# Antibody Fv designs against a bacterial DUF2442 domain-containing protein

Target, a DUF2442 domain-containing protein (residues written without a prefix): MIEVTAVKPRSEYRLLVTFSNGEDKHFDMRPYLHYPVFQKLENPGFFALASVDYGTVTWPGDIDIAPETLFIKGTPA

Starting Fv (heavy chain H: and light chain L:, each numbered sequentially): VH: QVQLQQPGAELVKPGASVRLSCKASGYTFTNFWMYWVRQRPGQGLQSIGGIDPGSGETNFNERFKTKATLTVDKSSSIAYLQLNSLTSEDSAVYYCTRRGGHYGREPFKYWGQGTLVTVSA VL: DIQMTQTTSSLSASLGDRVTISCRASQDISKYLNWYQQKPDGTVKLLIYYASRLHSGVSSRFSGSGSGTDYSLTIKNLEQEDIATYFCQQGLSLPPTFGGGTKLEIK

A model of the two together, with the target as the first chain:
């Protein structure tokens, strides 16, 4: 089972994500920002609050994203 | 703040149906699945199922598929649990509860106070 | 379905004590294990999630541990307000399932 172990928010709504298998991936949040649940992430200060919880990336306000999405759609760092 | 409001009690007769309500506030109702949990007297908690208010999609614990129906009223932000063909074995407290996220492995973070259903002749 | 077992159905302890409540899953649940407190009035609150993470606003007297199939909740320095029933719940797969609960009483 793939889980997130670390996240670093980057400019232009990108994340550097480290997974339980030791891989690092870049993930672009921009394609997802139009969904209502993710609209708060358009604020760069809010986006920068990304953290790891229960094996994935979370933000305040019960915002999270599946670790499988981050892994499958991410690109090798 | 997220709140889930349920009526405190319902008294119903055997063979009837009842529709239990859960009024949600403090968040965008259609963004999060709503779940229902039963607790018989002196017993543990049992998941009944959940509903996505945005799409109407449901997920049921197999043992409740014929007993329970889940619906929502999006405009009022109310989720409903309907229980059919009531017997004394359906006497229980029924909770609504919401997860703390979107993908399905989050804890049940917010709970209603529960509705006590008493099935009595 | 994943079965969750709490073998101790009730527990009696004194104020100030430390108690541990056990929970076992029928298969590996990868730390997707949550703990809830149900007060005597029926109020349910999340305490611990992801086996060991303390929910916001919950006293640090509560802690969780475990992995694989074996999990536990520890309450130290018991207070009167800890009188409750404690339930574990797996969140790995559908349907979510709960343990039978452990009722804590204070002498």
């Amino acid at each position: 089972m793939i889980e997130v172990t670390a996240v670093k928010p980057r400019s232009e709504y990108r994340l550097l994500v480290t997974f339980s298998n030791g891989e690092d991936k870049h993930f672009d949040m921009r394609p997802y920002l139009h969904y209502p649940v993710f609209q708060k992430l358009e604020n760069p200060g809010f986006f920068a609050l990304a953290s790891v919880d229960y094996g994935t990336v979370t933000w305040p306000g019960d915002i999270d994203i599946a670790p499988e999405t981050l892994f499958i759609k991410g690109t090798p760092a | 703040q997220v709140q889930l409001q349920q009526p405190g009690a319902e008294l119903v007769k055997p063979g009837a149906s009842v529709r239990l309500s859960c009024k949600a506030s403090g968040y965008t109702f259609t963004n999060f699945w709503m779940y229902w949990v039963r607790q018989r007297p002196g017993q543990g908690l049992q998941s009944i199922g959940g509903i996505d208010p945005g799409s109407g999609e449901t997920n049921f614990n197999e043992r409740f598929k014929t007993k329970a129906t889940l619906t929502v009223d999006k405009s009022s932000s109310i989720a409903y649990l309907q229980l059919n063909s009531l017997t004394s074995e359906d006497s229980a407290v029924y909770y609504c509860t919401r997860r703390g996220g979107h993908y399905g492995r989050e804890p049940f973070k917010y709970w209603g106070q529960g509705t006590l259903v008493t099935v009595s002749a | 379905d994943i079965q969750m077992t709490q073998t101790t159905s009730s527990l009696s302890a004194s104020l100030g004590d430390r108690v541990t409540i056990s929970c076992r899953a029928s298969q590996d649940i990868s730390k997707y294990l949550n703990w809830y407190q149900q007060k005597p009035d029926g109020t349910v609150k999340l305490l611990i999630y992801y086996a060991s993470r303390l929910h916001s606003g919950v006293s640090s007297r509560f802690s969780g541990s475990g992995s694989g199939t074996d999990y536990s909740l520890t309450i130290k320095n018991l207070e009167q307000e800890d009188i409750a029933t404690y339930f574990c719940q797996q969140g790995l797969s559908l349907p979510p399932t709960f343990g039978g609960g452990t009722k804590l009483e204070i002498k």

All structures and binding outcomes described here were computed from models of the interface rather than measured.

## The heavy-chain CDR3 and neighboring light-chain loops

H:G101Q, H:K109R, H:Y110F and L:R53H, placed together in the starting sequence, shifted predicted binding very unfavorably. Originally, H:K109 formed a salt bridge with target D62, H:Y110 hydrogen-bonded to the same aspartate, H:G101 grazed D62 and D64, and L:R53 paired with D53. The variant could not be placed reliably on the target, and this design alone could not show which change was responsible.

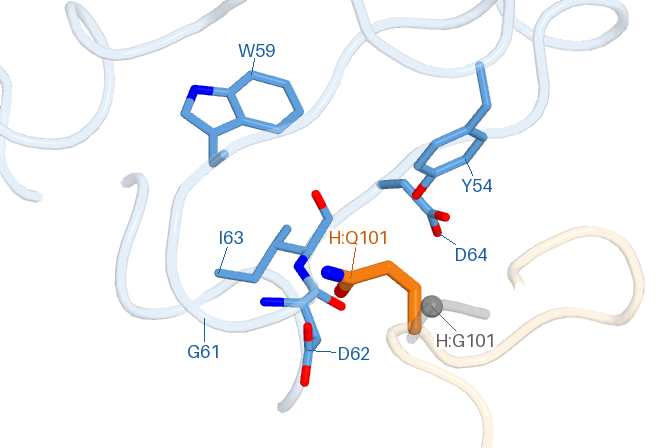
H:G101Q laid onto the starting pose near target D62, I63 and D64, with the old side chain gray, the new one orange and target residues blue. Only one of the repeated predictions is pictured each time, with dashes for its possible hydrogen bonds; a bond that most other predictions lack is treated as absent in the text.

The H:E106K variant's predicted engagement with the target intensified. The glutamate had rested against Y54 with its negative charge close to that of D64. Lysine kept the Y54 contact, formed a salt bridge with D64 and hydrogen-bonded to T58. Nearby, the backbones of H:Y103 and H:R105 gained hydrogen bonds to D64 and Y54, respectively, and H:P107 met Y54. Turning repulsion into attraction probably helped the whole loop settle. This design became the parent sequence.

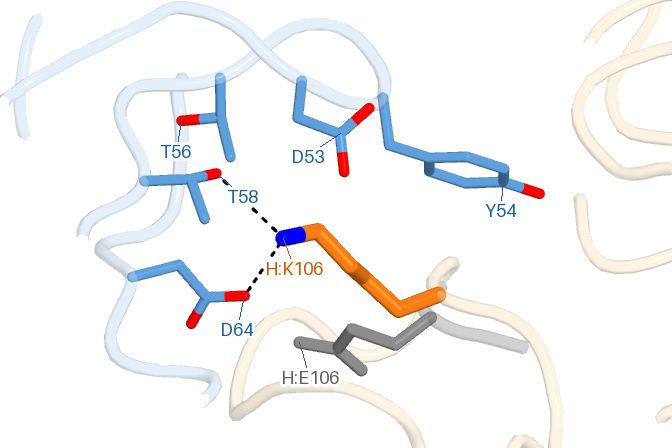
H:E106K with target Y54, T58 and D64.

In silico, L:S30Y made little difference to affinity. The serine in CDR-L1 had no consistent partner, whereas tyrosine reached target M1. That extra nonpolar contact apparently offered little on its own, and the parent sequence was kept.

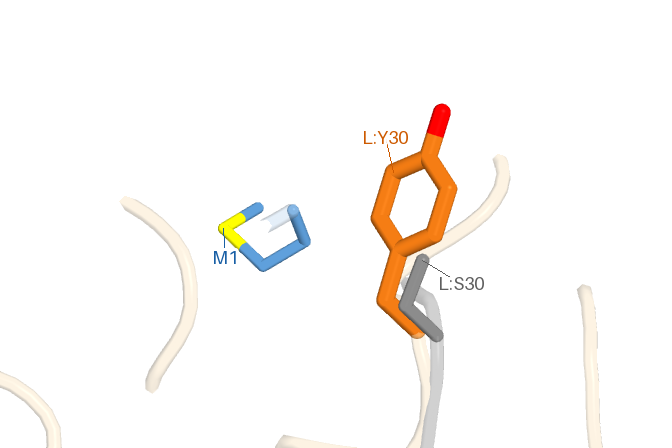
L:S30Y beside target M1.

Per the model, binding after H:Y103E moved neither clearly up nor down. Glutamate preserved the tyrosine's contacts with T56, A66 and P67 and its backbone hydrogen bond to D64, but lost Y54 and brought a negative charge near E68. New contacts from H:K106 to T56 and from L:Y32 to E3 may have offset those costs. The ring seemed dispensable in this parent sequence, though the change was not adopted.

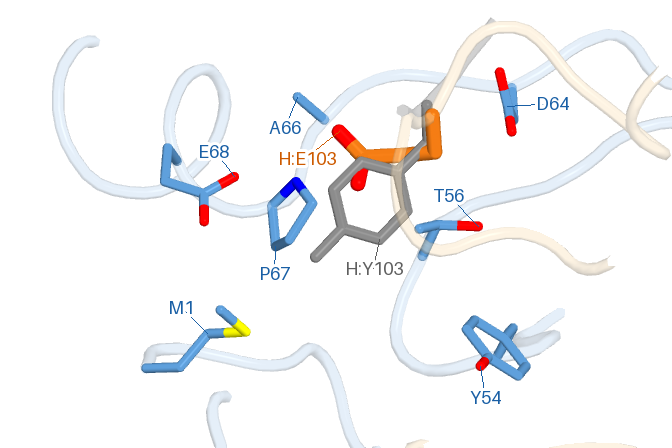
H:Y103E among target Y54, T56, D64, A66, P67 and E68.

## Around target D62, D64 and Y54

H:G100Y, when placed in the parent sequence, weakened modelled binding sharply. Glycine had only brushed D62, and the much larger tyrosine made just glancing contact with D53 and D62, while H:Y110 lost its hydrogen bond to D62. The ring may have disturbed the loop's fit without finding a surface to lie against.

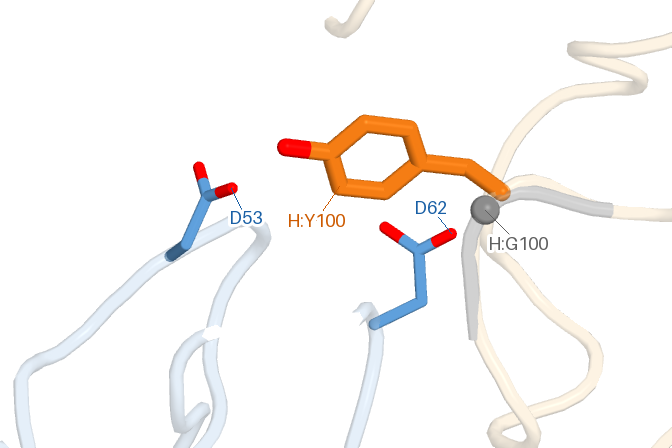
H:G100Y near target D53 and D62.

The H:G101A variant's engagement with the target faded in the prediction. Alanine pressed against D64, which glycine had scarcely reached, and H:Y103 moved from Y54 and P67 toward F38, D64 and I65. The added contact brought no benefit, suggesting that this position needed either glycine's small size or its unusual backbone freedom.

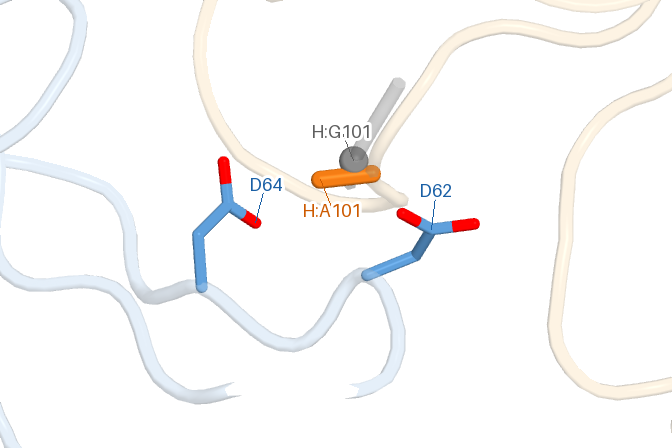
H:G101A beside target D62 and D64.

In silico, H:G101R lowered affinity greatly. A positive charge might seem suited to the neighboring D62 and D64, but no dependable bound arrangement emerged, so there were no new contacts to interpret. Together with the alanine result, this suggested that space or loop shape mattered more here than charge.

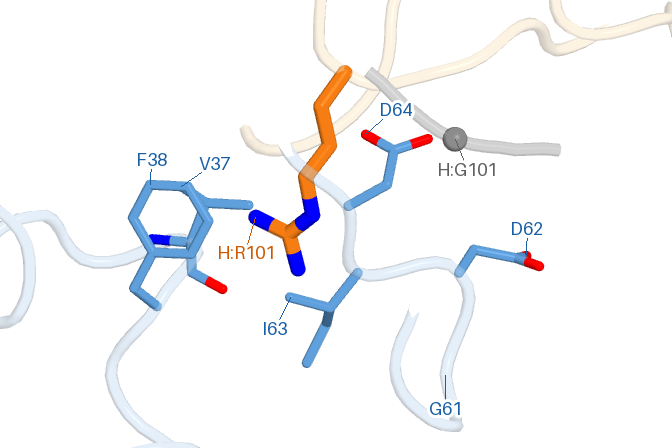
H:G101R overlaid on the parent pose near target V37, F38, D62 and D64.

Computed binding after H:G100P stayed about level with the parent sequence. Proline traded glycine's faint D62 contact for packing against Y54, and L:R53 gained a salt bridge to E3. In exchange, H:Y103 left Y54, H:R105 lost its backbone hydrogen bond to Y54, and H:K109 lost its salt bridge to D62. This position evidently accommodated a compact ring better than a bulky aromatic one, but the change was not carried forward.

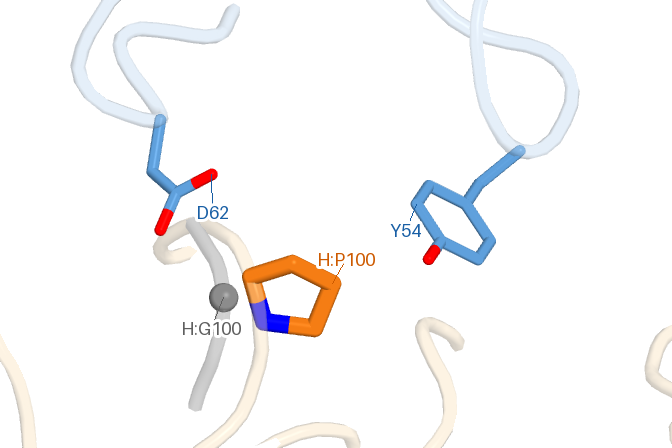
H:G100P with target Y54 and D62.

H:G101Q, introduced alone, shifted predicted binding very unfavorably. As with arginine, replacing the glycine beside D62 and D64 left the Fv without a well-defined position on the target. A neutral side chain was thus no remedy. This change might also have been enough to explain the first design's outcome, although the parent sequence differed.

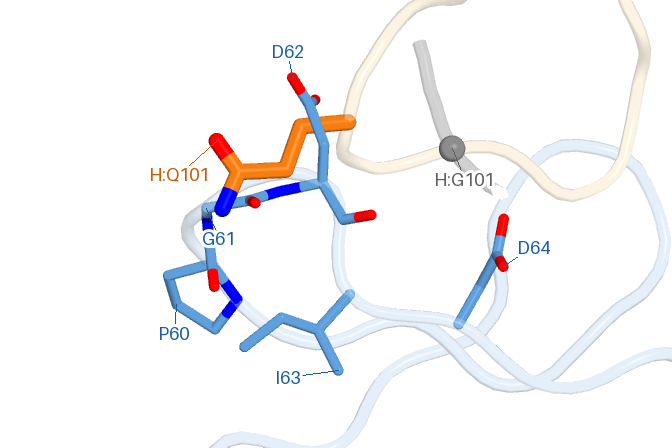
H:G101Q overlaid on the parent pose beside target P60, G61, D62, I63 and D64.

The H:K106Y variant's modelled engagement weakened. Tyrosine still lay against Y54 but gave up the D64 salt bridge and the T58 hydrogen bond. H:P107 and L:N34 also lost interactions with Y54, and H:Y110 lost its hydrogen bond to D62, although H:K109 gained packing there. Glutamate, lysine and tyrosine had all touched Y54 from this position, so lysine's advantage probably came from its charged, hydrogen-bonding tip.

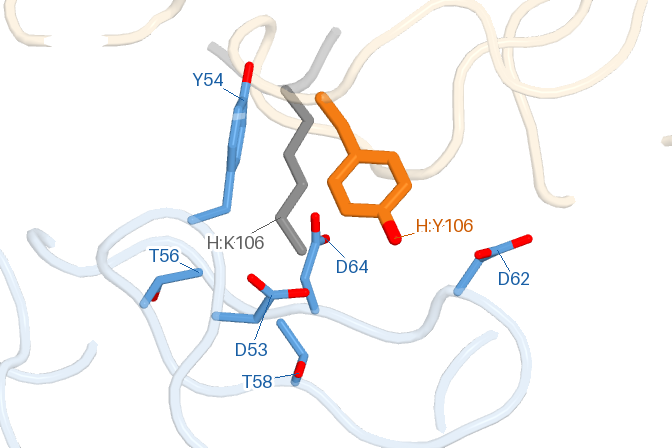
H:K106Y with target Y54, T58, D62 and D64.

In silico, the combination of H:N31K, H:P107L, L:Y32H and L:N34Y reduced affinity by a large margin. In the parent sequence, H:N31 touched V37 and the other three surrounded Y54: H:P107 and L:Y32 packed against it, and L:N34 hydrogen-bonded to it. L:Y32 also engaged M1 and E3. The variant gave no trustworthy complex. Crowding of Y54 by the larger leucine and tyrosine was one plausible cause, but none of these changes was tested alone.

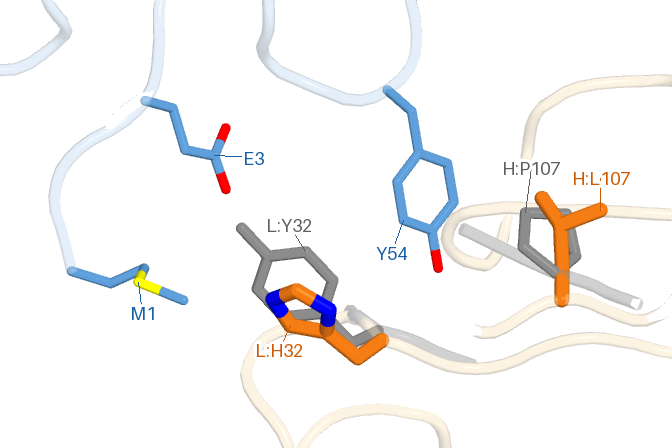
L:Y32H and H:P107L overlaid on the parent pose near target M1, E3 and Y54.

## The target's V37 loop and N-terminus

Per the model, binding after H:H102R moved strongly upward. Like histidine, arginine lay against V37 and made a backbone hydrogen bond to D64, though it no longer packed against that aspartate. H:G104 gained its own backbone hydrogen bond to D64, and H:Y103 exchanged Y54 and P67 for F38 and I65.

Arginine's direct contacts did not explain the gain, and a similar movement of H:Y103 had accompanied the unfavorable H:G101A. The extra backbone bond and added positive charge near an acidic surface were therefore plausible contributors. This design became the parent sequence.

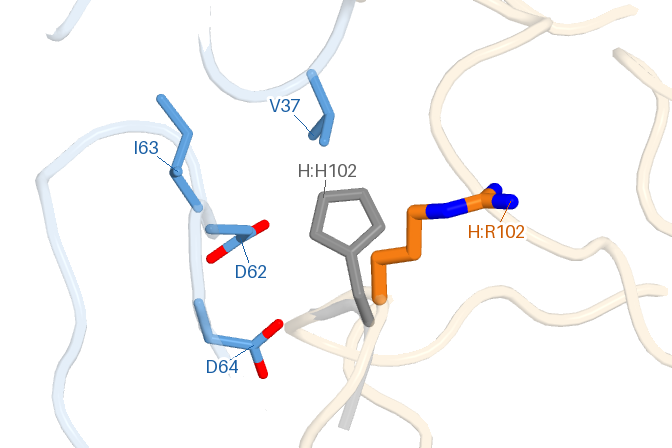
H:H102R with target V37, D62, I63 and D64.

L:Y32K, when placed in the new parent sequence, left predicted binding about where it was. Lysine replaced the tyrosine's hydrogen bond to E3 with a salt bridge and stayed against Y54, but lost M1. H:R105 also lost its packing against Y54 and its salt bridge to E68. The gains and losses appeared to cancel, and the design was set aside.

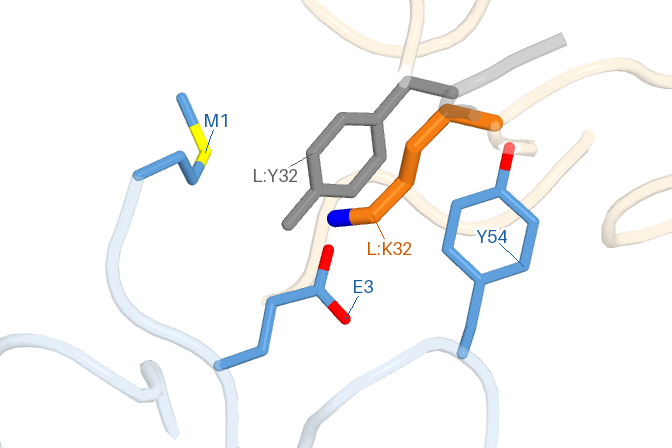
L:Y32K beside target M1, E3 and Y54.

With L:S30Y, L:Y32K, L:R53K and L:P96A together, predicted engagement intensified. L:Y30 packed against M1, which serine had only skimmed. L:K32 kept the former tyrosine's contacts with M1 and Y54, formed a salt bridge with E3 and hydrogen-bonded to the Y54 backbone. L:K53 just reached D53, where arginine had made no stable contact, and neither L:P96 nor L:A96 consistently met the target. H:R105 again lost its Y54 packing and E68 salt bridge.

L:S30Y and L:Y32K had each been neutral alone, the former in an earlier parent sequence. They may have cooperated, or the other two changes may have helped indirectly. All four were carried forward in the parent sequence.

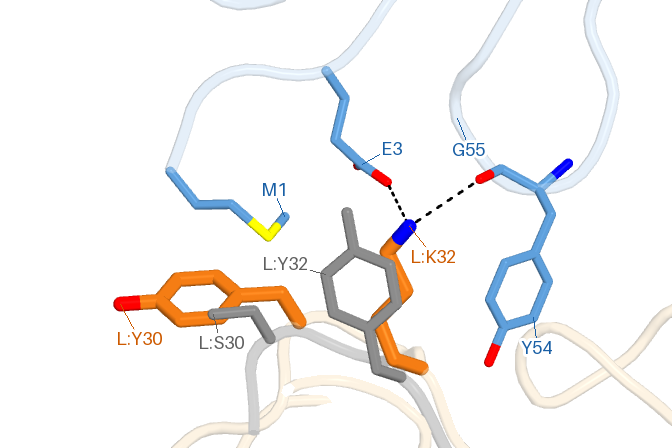
L:Y32K and L:S30Y with target M1, E3, Y54 and G55.

## Heavy-chain contacts along target G61 to A66

In silico, H:Y103K lowered affinity steeply. The tyrosine had packed against F38, D64, I65 and A66 and made a backbone hydrogen bond to D64, whereas lysine held no lasting contact. The hydrogen bonds from H:G104 to D64 and from L:K32 to the Y54 backbone disappeared, and H:K106 shifted from D53 toward T56. Positive charge was not useful everywhere on this acidic target: lysine was probably a poor match for this largely nonpolar patch.

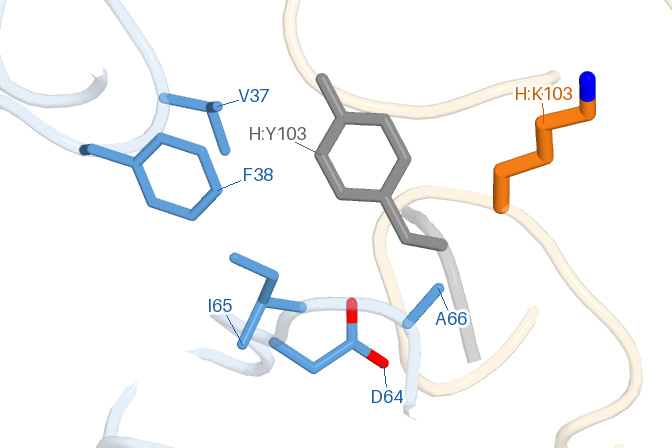
H:Y103K near target F38, D64, I65 and A66.

Modelled binding after H:F32Y moved neither up nor down to any clear degree. Tyrosine retained the phenylalanine's packing against D62 and added hydrogen bonds to the backbone of G61 and D62. Those bonds may only have repaid the cost of stripping water from the polar groups. The parent sequence kept phenylalanine.

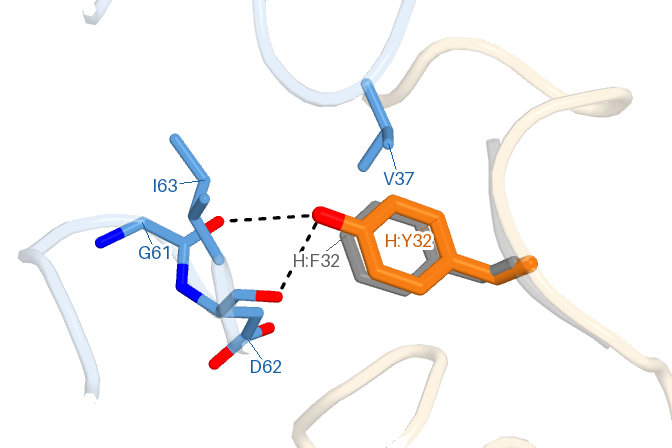
H:F32Y with target V37, G61, D62 and I63.

H:Y103Q, when placed in the parent sequence, shifted predicted binding unfavorably. Glutamine hydrogen-bonded to D64 and touched D64 and A66, but no longer covered F38 or I65. As with lysine, the H:G104 bond to D64 and the L:K32 bond to the Y54 backbone were lost. Its remaining contacts may explain why glutamine cost less than lysine. Glutamate had been tolerated here before the tyrosine moved onto F38 and I65, so the ring's value probably depended on that loop arrangement.

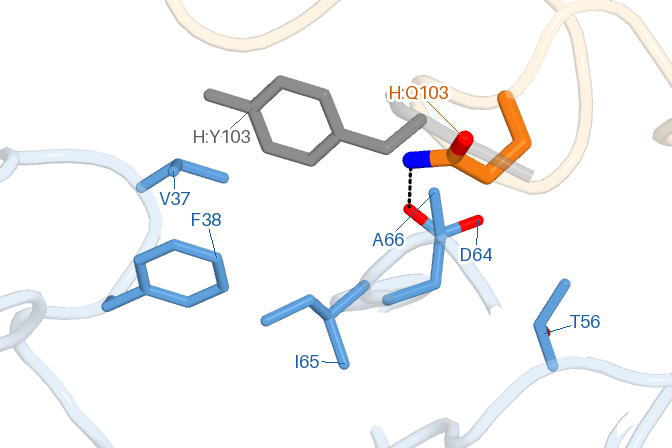
H:Y103Q among target F38, T56, D64, I65 and A66.

## The whole interface

The best design overall carried H:H102R, H:E106K, L:S30Y, L:Y32K, L:R53K and L:P96A. It was predicted to bind far better than the starting Fv, with a confidently modelled interface.

Its sequence: VH: QVQLQQPGAELVKPGASVRLSCKASGYTFTNFWMYWVRQRPGQGLQSIGGIDPGSGETNFNERFKTKATLTVDKSSSIAYLQLNSLTSEDSAVYYCTRRGGRYGRKPFKYWGQGTLVTVSA VL: DIQMTQTTSSLSASLGDRVTISCRASQDIYKKLNWYQQKPDGTVKLLIYYASKLHSGVSSRFSGSGSGTDYSLTIKNLEQEDIATYFCQQGLSLPATFGGGTKLEIK

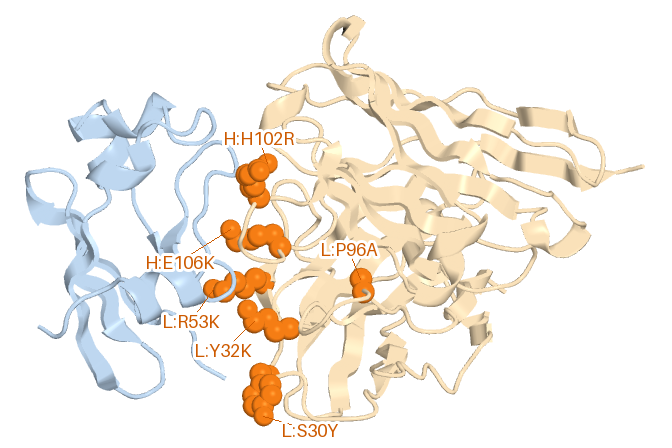
The whole final complex, with the target pale blue, the binder pale orange and side chains that differ from the start as orange spheres.

The predictions favored a CDR-H3 that met target D64 with both charge and backbone hydrogen bonds. H:K106 supplied the salt bridge and also reached T58, while the backbones of H:R102, H:Y103 and H:G104 held the same aspartate. Arginine was strongly preferred to histidine at H:102, beside V37. In that setting, H:103 did best as an aromatic residue covering F38, I65 and A66. H:R98 and H:K109 paired with D62, and either phenylalanine or tyrosine served beside it at H:32.

Target Y54 was the other center of the interface, surrounded by H:K106, H:P107, L:K32, L:N34, L:Y49 and L:Y50. Near M1 and E3, the models favored tyrosine at L:30 and lysine at L:32, but only as part of the combined light-chain change.

The predictions argued against replacing glycine at H:101, putting a bulky aromatic at H:100, using an acidic or aromatic residue at H:106, or exchanging H:Y103 for a flexible polar residue once it lay on the nonpolar patch. Changing several neighbors of Y54 at once also looked risky. Overall, they favored positive charge where it preserved the fit of the loops, while an added contact or hydrogen bond was often not enough by itself.